Target, a carboxyltransferase domain-containing protein from Actinomycetes (possibly a single domain of it): MVPPRPLTALRVAPGPRADWFSPAAAHALTSTSWTVQPASDRTGVRLGGNALGRRIGDLPSEPTVIGAIQVPPDGQPIVLGPDAGVSGGYPVLAVVLDADVDALAQVRPGEQVRFRWA

Starting design, a 78-residue minibinder: RYDFETFEEIIDVIRKAIEEISRRDGDGELSEHDKQHLPNMRRALRRIEPAMRSDDDENEEVAKTVFRIFIAFWRSLR

Backbone model:
Amino acid sequence: MVPPRPLTALRVAPGPRADWFSPAAAHALTSTSWTVQPASDRTGVRLGGNALGRRIGDLPSEPTVIGAIQVPPDGQPIVLGPDAGVSGGYPVLAVVLDADVDALAQVRPGEQVRFRWA
Amino acid sequence: RYDFETFEEIIDVIRKAIEEISRRDGDGELSEHDKQHLPNMRRALRRIEPAMRSDDDENEEVAKTVFRIFIAFWRSLR
Repeated sequence: MVPPRPLTALRVAPGPRADWFSPAAAHALTSTSWTVQPASDRTGVRLGGNALGRRIGDLPSEPTVIGAIQVPPDGQPIVLGPDAGVSGGYPVLAVVLDADVDALAQVRPGEQVRFRWA
Repeated sequence: RYDFETFEEIIDVIRKAIEEISRRDGDGELSEHDKQHLPNMRRALRRIEPAMRSDDDENEEVAKTVFRIFIAFWRSLR
């Protein structure tokens, strides 16, 4: 296996709840180097970095999509994997393109990823 | 997963769903939360339009991803 590809950003498209986020949060998503946190649950890849601001409030459960980047109240994104549940209650800012989902799954805890809007 | 063969098929599905959701909204059948999908659906259509003018593989991948998001939400309203 080759080392990580530090110059290639994973591509994202706008998520269904982009209205819960400011333009500053959308910019921060793609301007932050996110550290992959230890894999610990069935919901996906947890990322650490500059916390993303989001709207405060209750969000009814919504269907999940593989590659969705959910933003919990602490602002640290979770990228949903194939085993994610059928619905979740965190707003989704962006969704990783299908072609890039496998590359994210190969990143190990402690390594970094970056995103770019496609 | 939803497979489709052309951007025309993607656009037709999105247009039909926007019409149906708009009808349900006009009939008072949507919650305020669900009404917020209309702007996202219209955004999806605008993002796919450049793909119809291009052979760019990235635009095709964006369109597929946007369509998958759209279909998940469209089906959740049923």

The site combined two proline-bearing target loops, around P16 and P63, with a hydrophobic patch at V95 and L97, and charged residues including R11, R17, E62, D98 and R116. Binder helix 2 lay mainly along the loops, while helix 3 ran from target R11 and R116 across the patch to P63. All structures and effects described here were computed by a structure prediction model, so real binding may differ.

The first candidate carried T65->V in helix 3, where the threonine rested against target V95 and L97 and hydrogen-bonded to the backbone of D98. The substitution was predicted to be tolerated, and the starting design remained the baseline, the best design so far. Valine kept both nonpolar contacts without the hydrogen bond, suggesting that the hydroxyl contributed little.

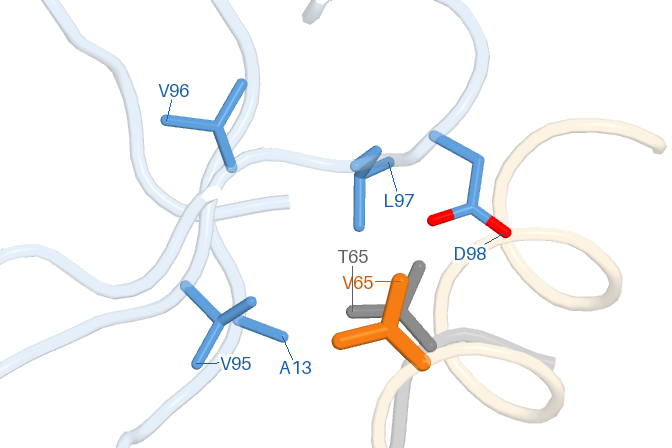
T65->V beside target V95, L97 and D98, with the old side chain gray, the new one orange and target residues blue. Dashes in these pictures mark polar contacts in a single prediction; only those that persist from model to model count as bonds in the text.

Farther along helix 3, F73->H replaced a ring that touched target P16, E62 and P63. Predicted affinity hardly moved, and the baseline stood. Histidine reached only P63, and binder H33 lost its contacts with target R17 and E62. The contacts did not explain why these losses cost so little.

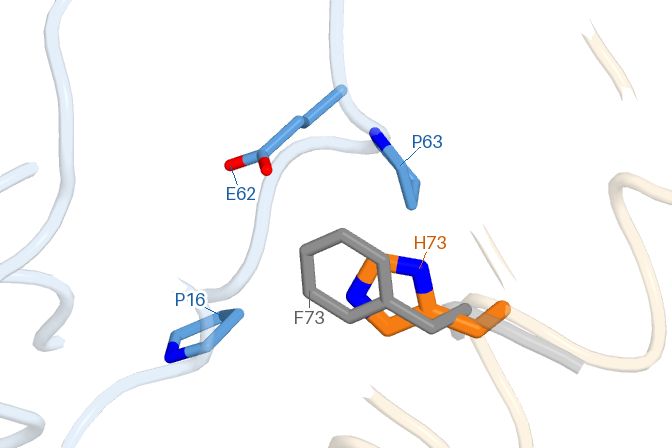
F73->H with target P16, E62 and P63.

E58->D shortened a helix 3 glutamate that formed salt bridges with target R11 and R116 and lay against R11 and A118. This candidate was a poorer predicted binder and was dropped. It could not be placed on the target with confidence. Since the charge was unchanged, the length of the side chain probably mattered.

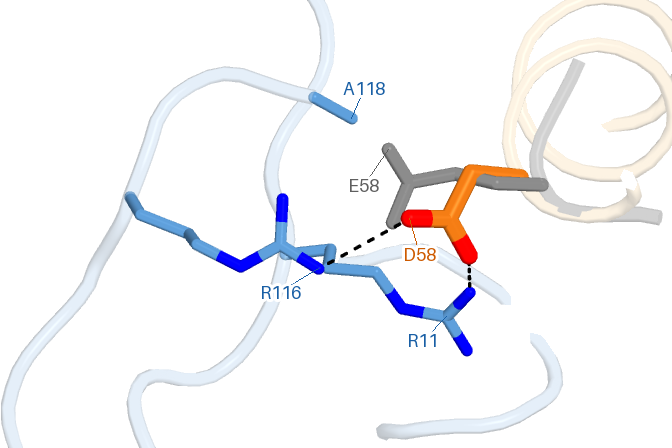
E58->D with target R11, R116 and A118.

One turn away, V62->E changed a valine that sat against target L97 and A118. It was predicted to impair binding, so valine stayed. No reliable bound arrangement emerged, though a carboxylate would plausibly be costly to strip of water beside these nonpolar residues.

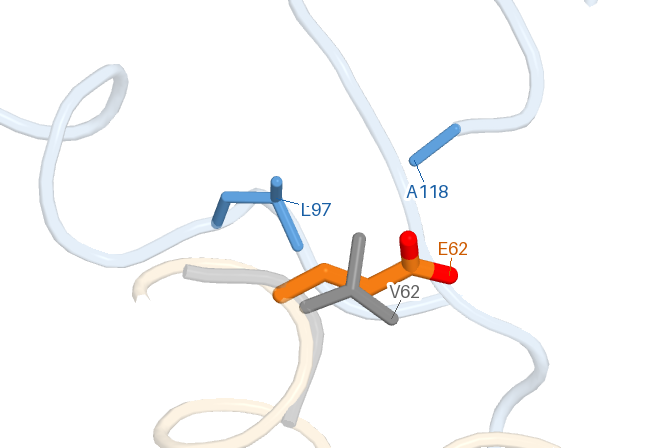
V62->E with target L97 and A118.

Next came Q36->S + A44->L in helix 2. The glutamine lay against target R17 and hydrogen-bonded to it, while the alanine had no consistent partner. Predicted affinity increased, and the pair entered the baseline. Serine kept a hydrogen bond to R17 and leucine reached target P14, although binder H33 lost its backbone hydrogen bond to R17. Either the added nonpolar contact or the shorter, less flexible polar side chain could have helped.

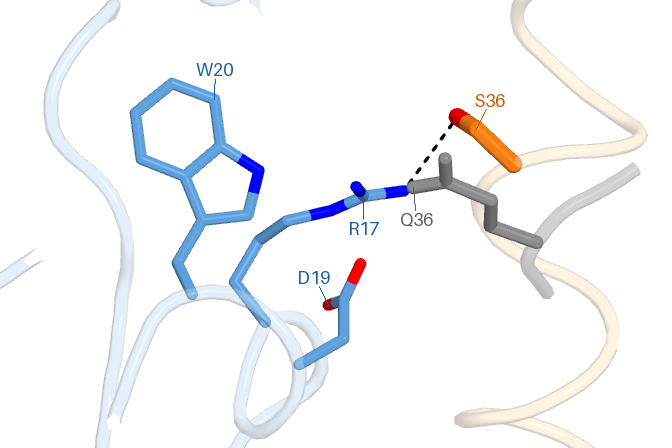
Q36->S with target R17, D19 and W20.

In this baseline, M41 of binder helix 2 touched target P16. M41->V made little difference to predicted binding and was not retained. The shorter valine made no lasting contact with the target, so the methionine's contact seemed dispensable.

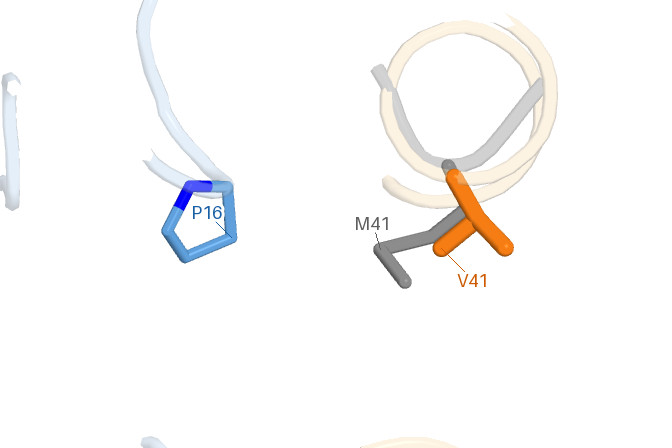
M41->V with target P16.

E58->F put an aromatic ring in place of the glutamate that paired with target R11 and R116. It was predicted to be severely damaging and was discarded. The modelled complex was too uncertain to read contacts from, but a bulky, uncharged ring cannot form salt bridges, which likely accounted for much of the loss.

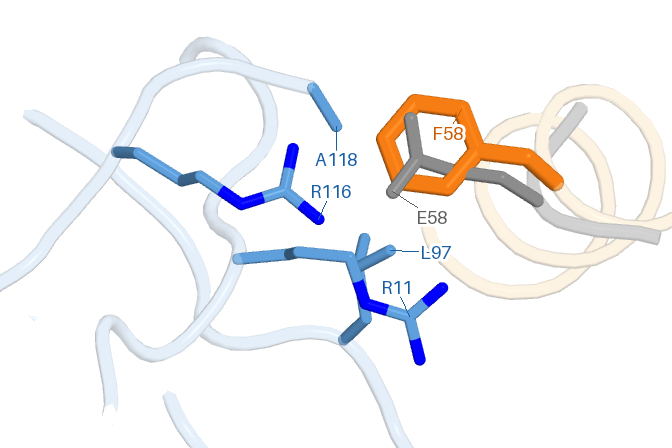
E58->F with target R11, L97, R116 and A118.

L44->D exchanged the recently introduced leucine, which leaned on target P14, for a small acid. The change was predicted to be tolerated, and leucine remained. Aspartate only grazed P14, suggesting that this contact was not essential and cautioning against crediting leucine alone for the earlier gain.

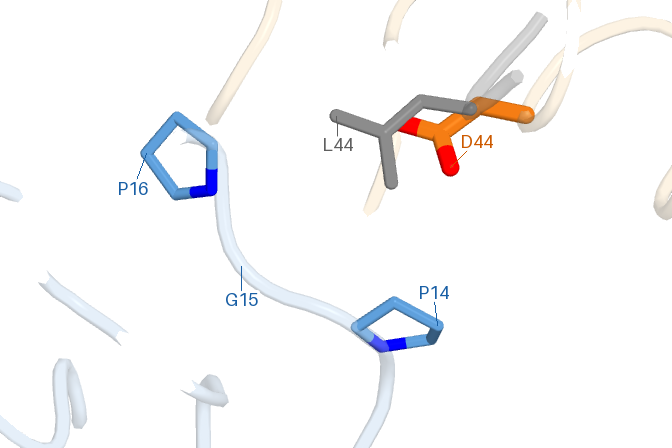
L44->D with target P14, G15 and P16.

H37->F altered a helix 2 histidine that hydrogen-bonded to target R17 and E62 and rested against the latter. Predicted affinity stayed about level, leaving the baseline unchanged. Phenylalanine lay against target P16 and E62, so added packing may have offset the lost hydrogen bonds.

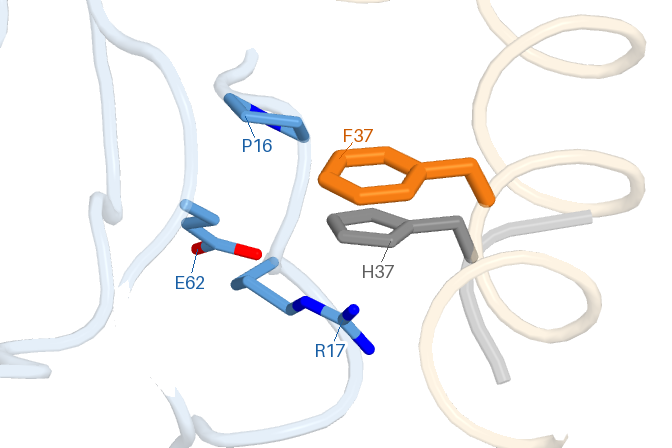
H37->F with target P16, R17 and E62.

V62->L enlarged the valine next to target L97 and A118. The candidate was an equivalent predicted binder and was not taken forward. Leucine kept A118 and traded L97 for target A13. Set beside the glutamate result, this suggested that nonpolar character mattered more here than exact shape.

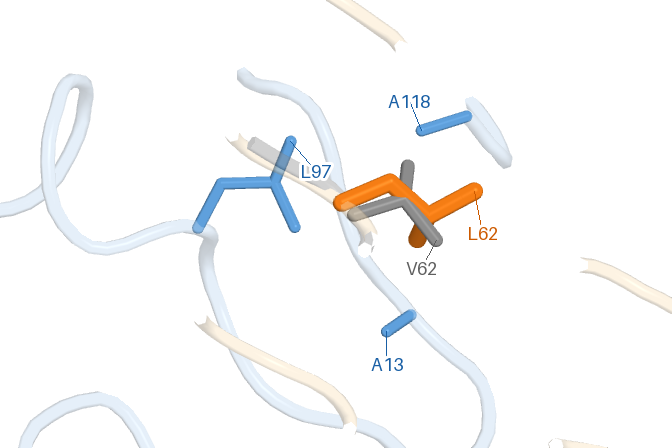
V62->L with target A13, L97 and A118.

N40->A trimmed a helix 2 asparagine that touched target P16 and hydrogen-bonded to its backbone and to D19. This was predicted to strengthen binding, and the candidate became the baseline. Alanine still touched P16, and the contacts around it rearranged. Binder R43 now hydrogen-bonded to the P16 backbone and lay against target D19, while binder H37 exchanged its hydrogen bond to target E62 for one to the S61 backbone. Binder S36 lost its bond to target R17, and binder L44 left target P14. The smaller side chain may have let the helix settle more favorably against the loops.

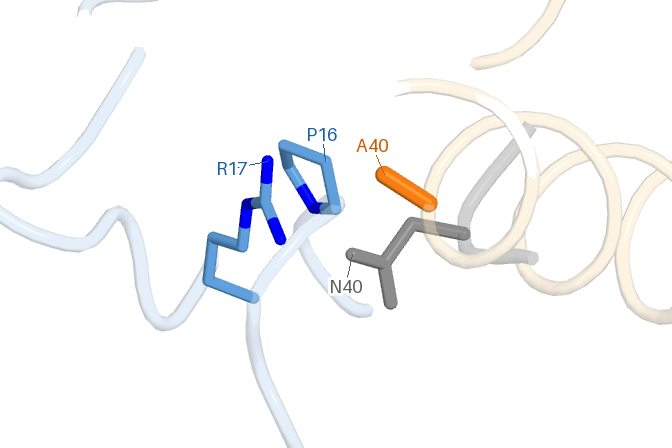
N40->A with target P16 and R17, the old binder superimposed on the new pose.

R43->Q + V62->R involved both contact helices. The arginine bonded to the target P16 backbone and formed a salt bridge with D19, and the valine touched target L97 and A118. Predicted affinity decreased sharply, and neither substitution was kept. Glutamine had no stable partner, the new arginine touched only A118, and binder H37 and R47 also lost contacts. Removing a salt bridge and placing charge on a nonpolar patch were both plausible causes, which this candidate could not separate.

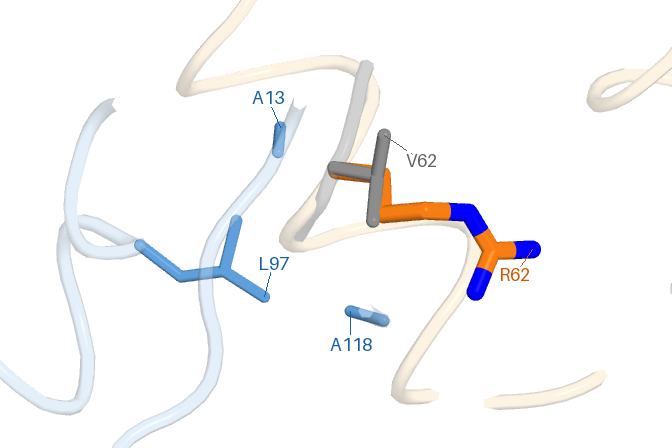
V62->R with target A13, L97 and A118.

F73->H was then made in the current baseline, where the phenylalanine still met target P16, E62 and P63. It was predicted to weaken binding, so phenylalanine stayed. Histidine kept the same partners, but binder H37 lost its bond to the target S61 backbone. A more polar ring may suit the prolines less well, though its earlier neutrality implied that any cost depended on the rest of the interface.

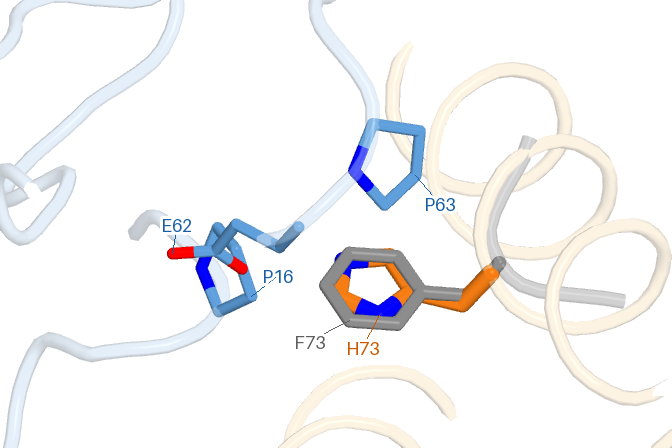
F73->H beside target P16, E62 and P63.

In helix 3, T65->V + I71->N changed the threonine that contacted target V95, L97 and the D98 backbone, along with an isoleucine that had no regular target contact. The result was a poorer predicted binder, which was set aside. Valine kept V95 and L97, asparagine found no partner, and binder R47 and V62 both lost hold of target A118. Asparagine is a weak helix former and may have unsettled the binder itself, but it was not tested alone.

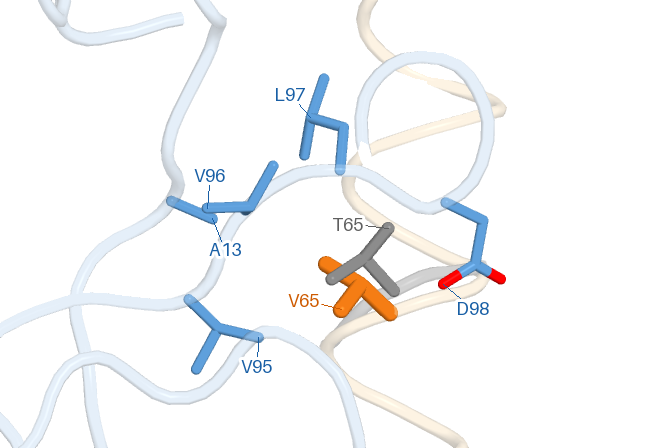
T65->V with target V95, L97 and D98.

R47->V replaced a helix 2 arginine that lay against target P14 and hydrogen-bonded to the backbone of A118. The substitution was predicted to be advantageous and joined the baseline. Valine kept the P14 contact without the hydrogen bond, and binder V62 no longer touched A118. A compact nonpolar group may cover proline at less cost than a long, flexible, charged one, although the contacts alone did not explain the gain.

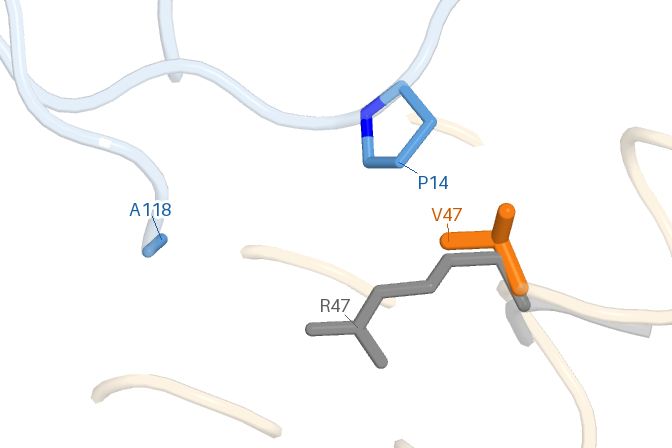
R47->V with target P14 and A118.

T65->V returned on its own, with the threonine now touching target V95, L97 and D98 and still bonded to the D98 backbone. Predicted binding was essentially unchanged, and threonine was retained. Valine touched only V95, while binder H33 gained target P60 and binder V62 gained target A13, perhaps in compensation. Once more the hydroxyl appeared optional.

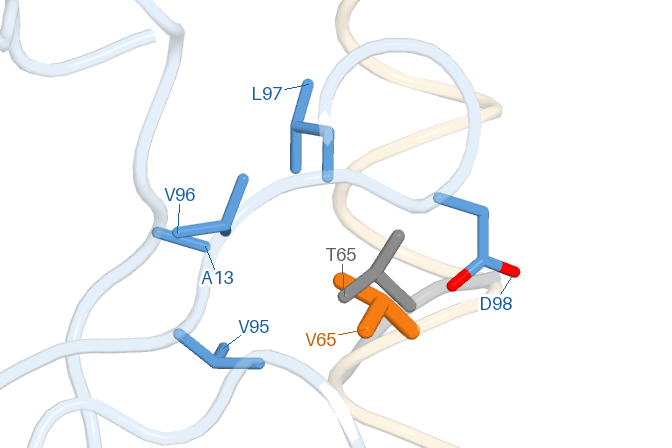
T65->V with target A13, V95, L97 and D98.

E58->D + R68->H altered two charged residues of helix 3, the glutamate paired with target R11 and R116 and the arginine paired with target D98. Together they were predicted to impair binding, and the baseline held. Aspartate kept both salt bridges and touched target A118 but no longer lay against R11, while histidine made no persistent contact. Losing the D98 pairing may have contributed, though aspartate alone had already been unfavorable in the starting design.

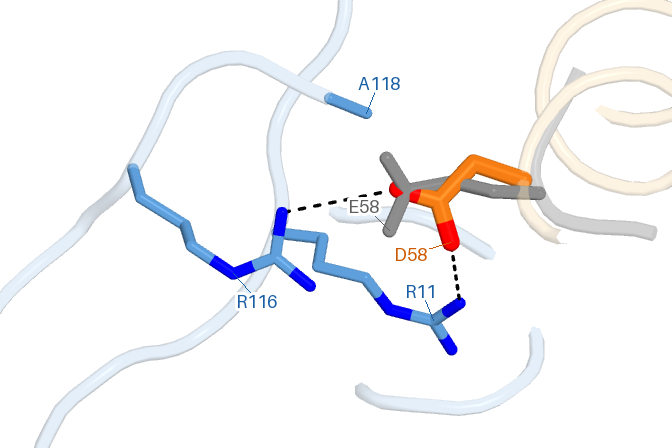
E58->D with target R11, R116 and A118.

The best design overall carried Q36->S + N40->A + A44->L + R47->V. It was a far better predicted binder than the starting design, and its interface was modelled with confidence.

Final sequence: RYDFETFEEIIDVIRKAIEEISRRDGDGELSEHDKSHLPAMRRLLRVIEPAMRSDDDENEEVAKTVFRIFIAFWRSLR

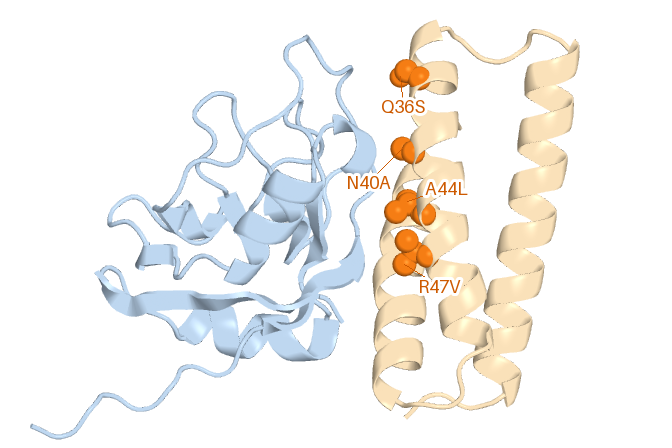
The final complex, with the target pale blue, the binder pale orange and the side chains that differ from the start as orange spheres.

For this target, the predictions favored a binder helix 3 with a largely nonpolar face flanked by complementary charges. The clearest preference was for glutamate at binder position 58, facing target R11 and R116. Position 62 suited an aliphatic residue, valine or leucine, and position 65 accepted threonine or valine over target V95. Phenylalanine was the safer choice at 73, against target P16 and P63. Binder R68 paired with target D98, and binder R43 in helix 2 with target D19. Both seemed worth keeping, although neither was changed alone. Binder E61, I69, A72 and S76 also lined the interface but went untested.

Along binder helix 2, the predictions favored compact side chains facing target P14 to R17: alanine at 40 and valine at 47, even at the price of hydrogen bonds, and serine at 36 as introduced with leucine at 44. Positions 37, 41 and 44 each allowed some latitude. The predictions argued against shortening binder E58 or making it aromatic, against charge at 62 and, more tentatively, against asparagine at 71, even though that position made no consistent contact with the target.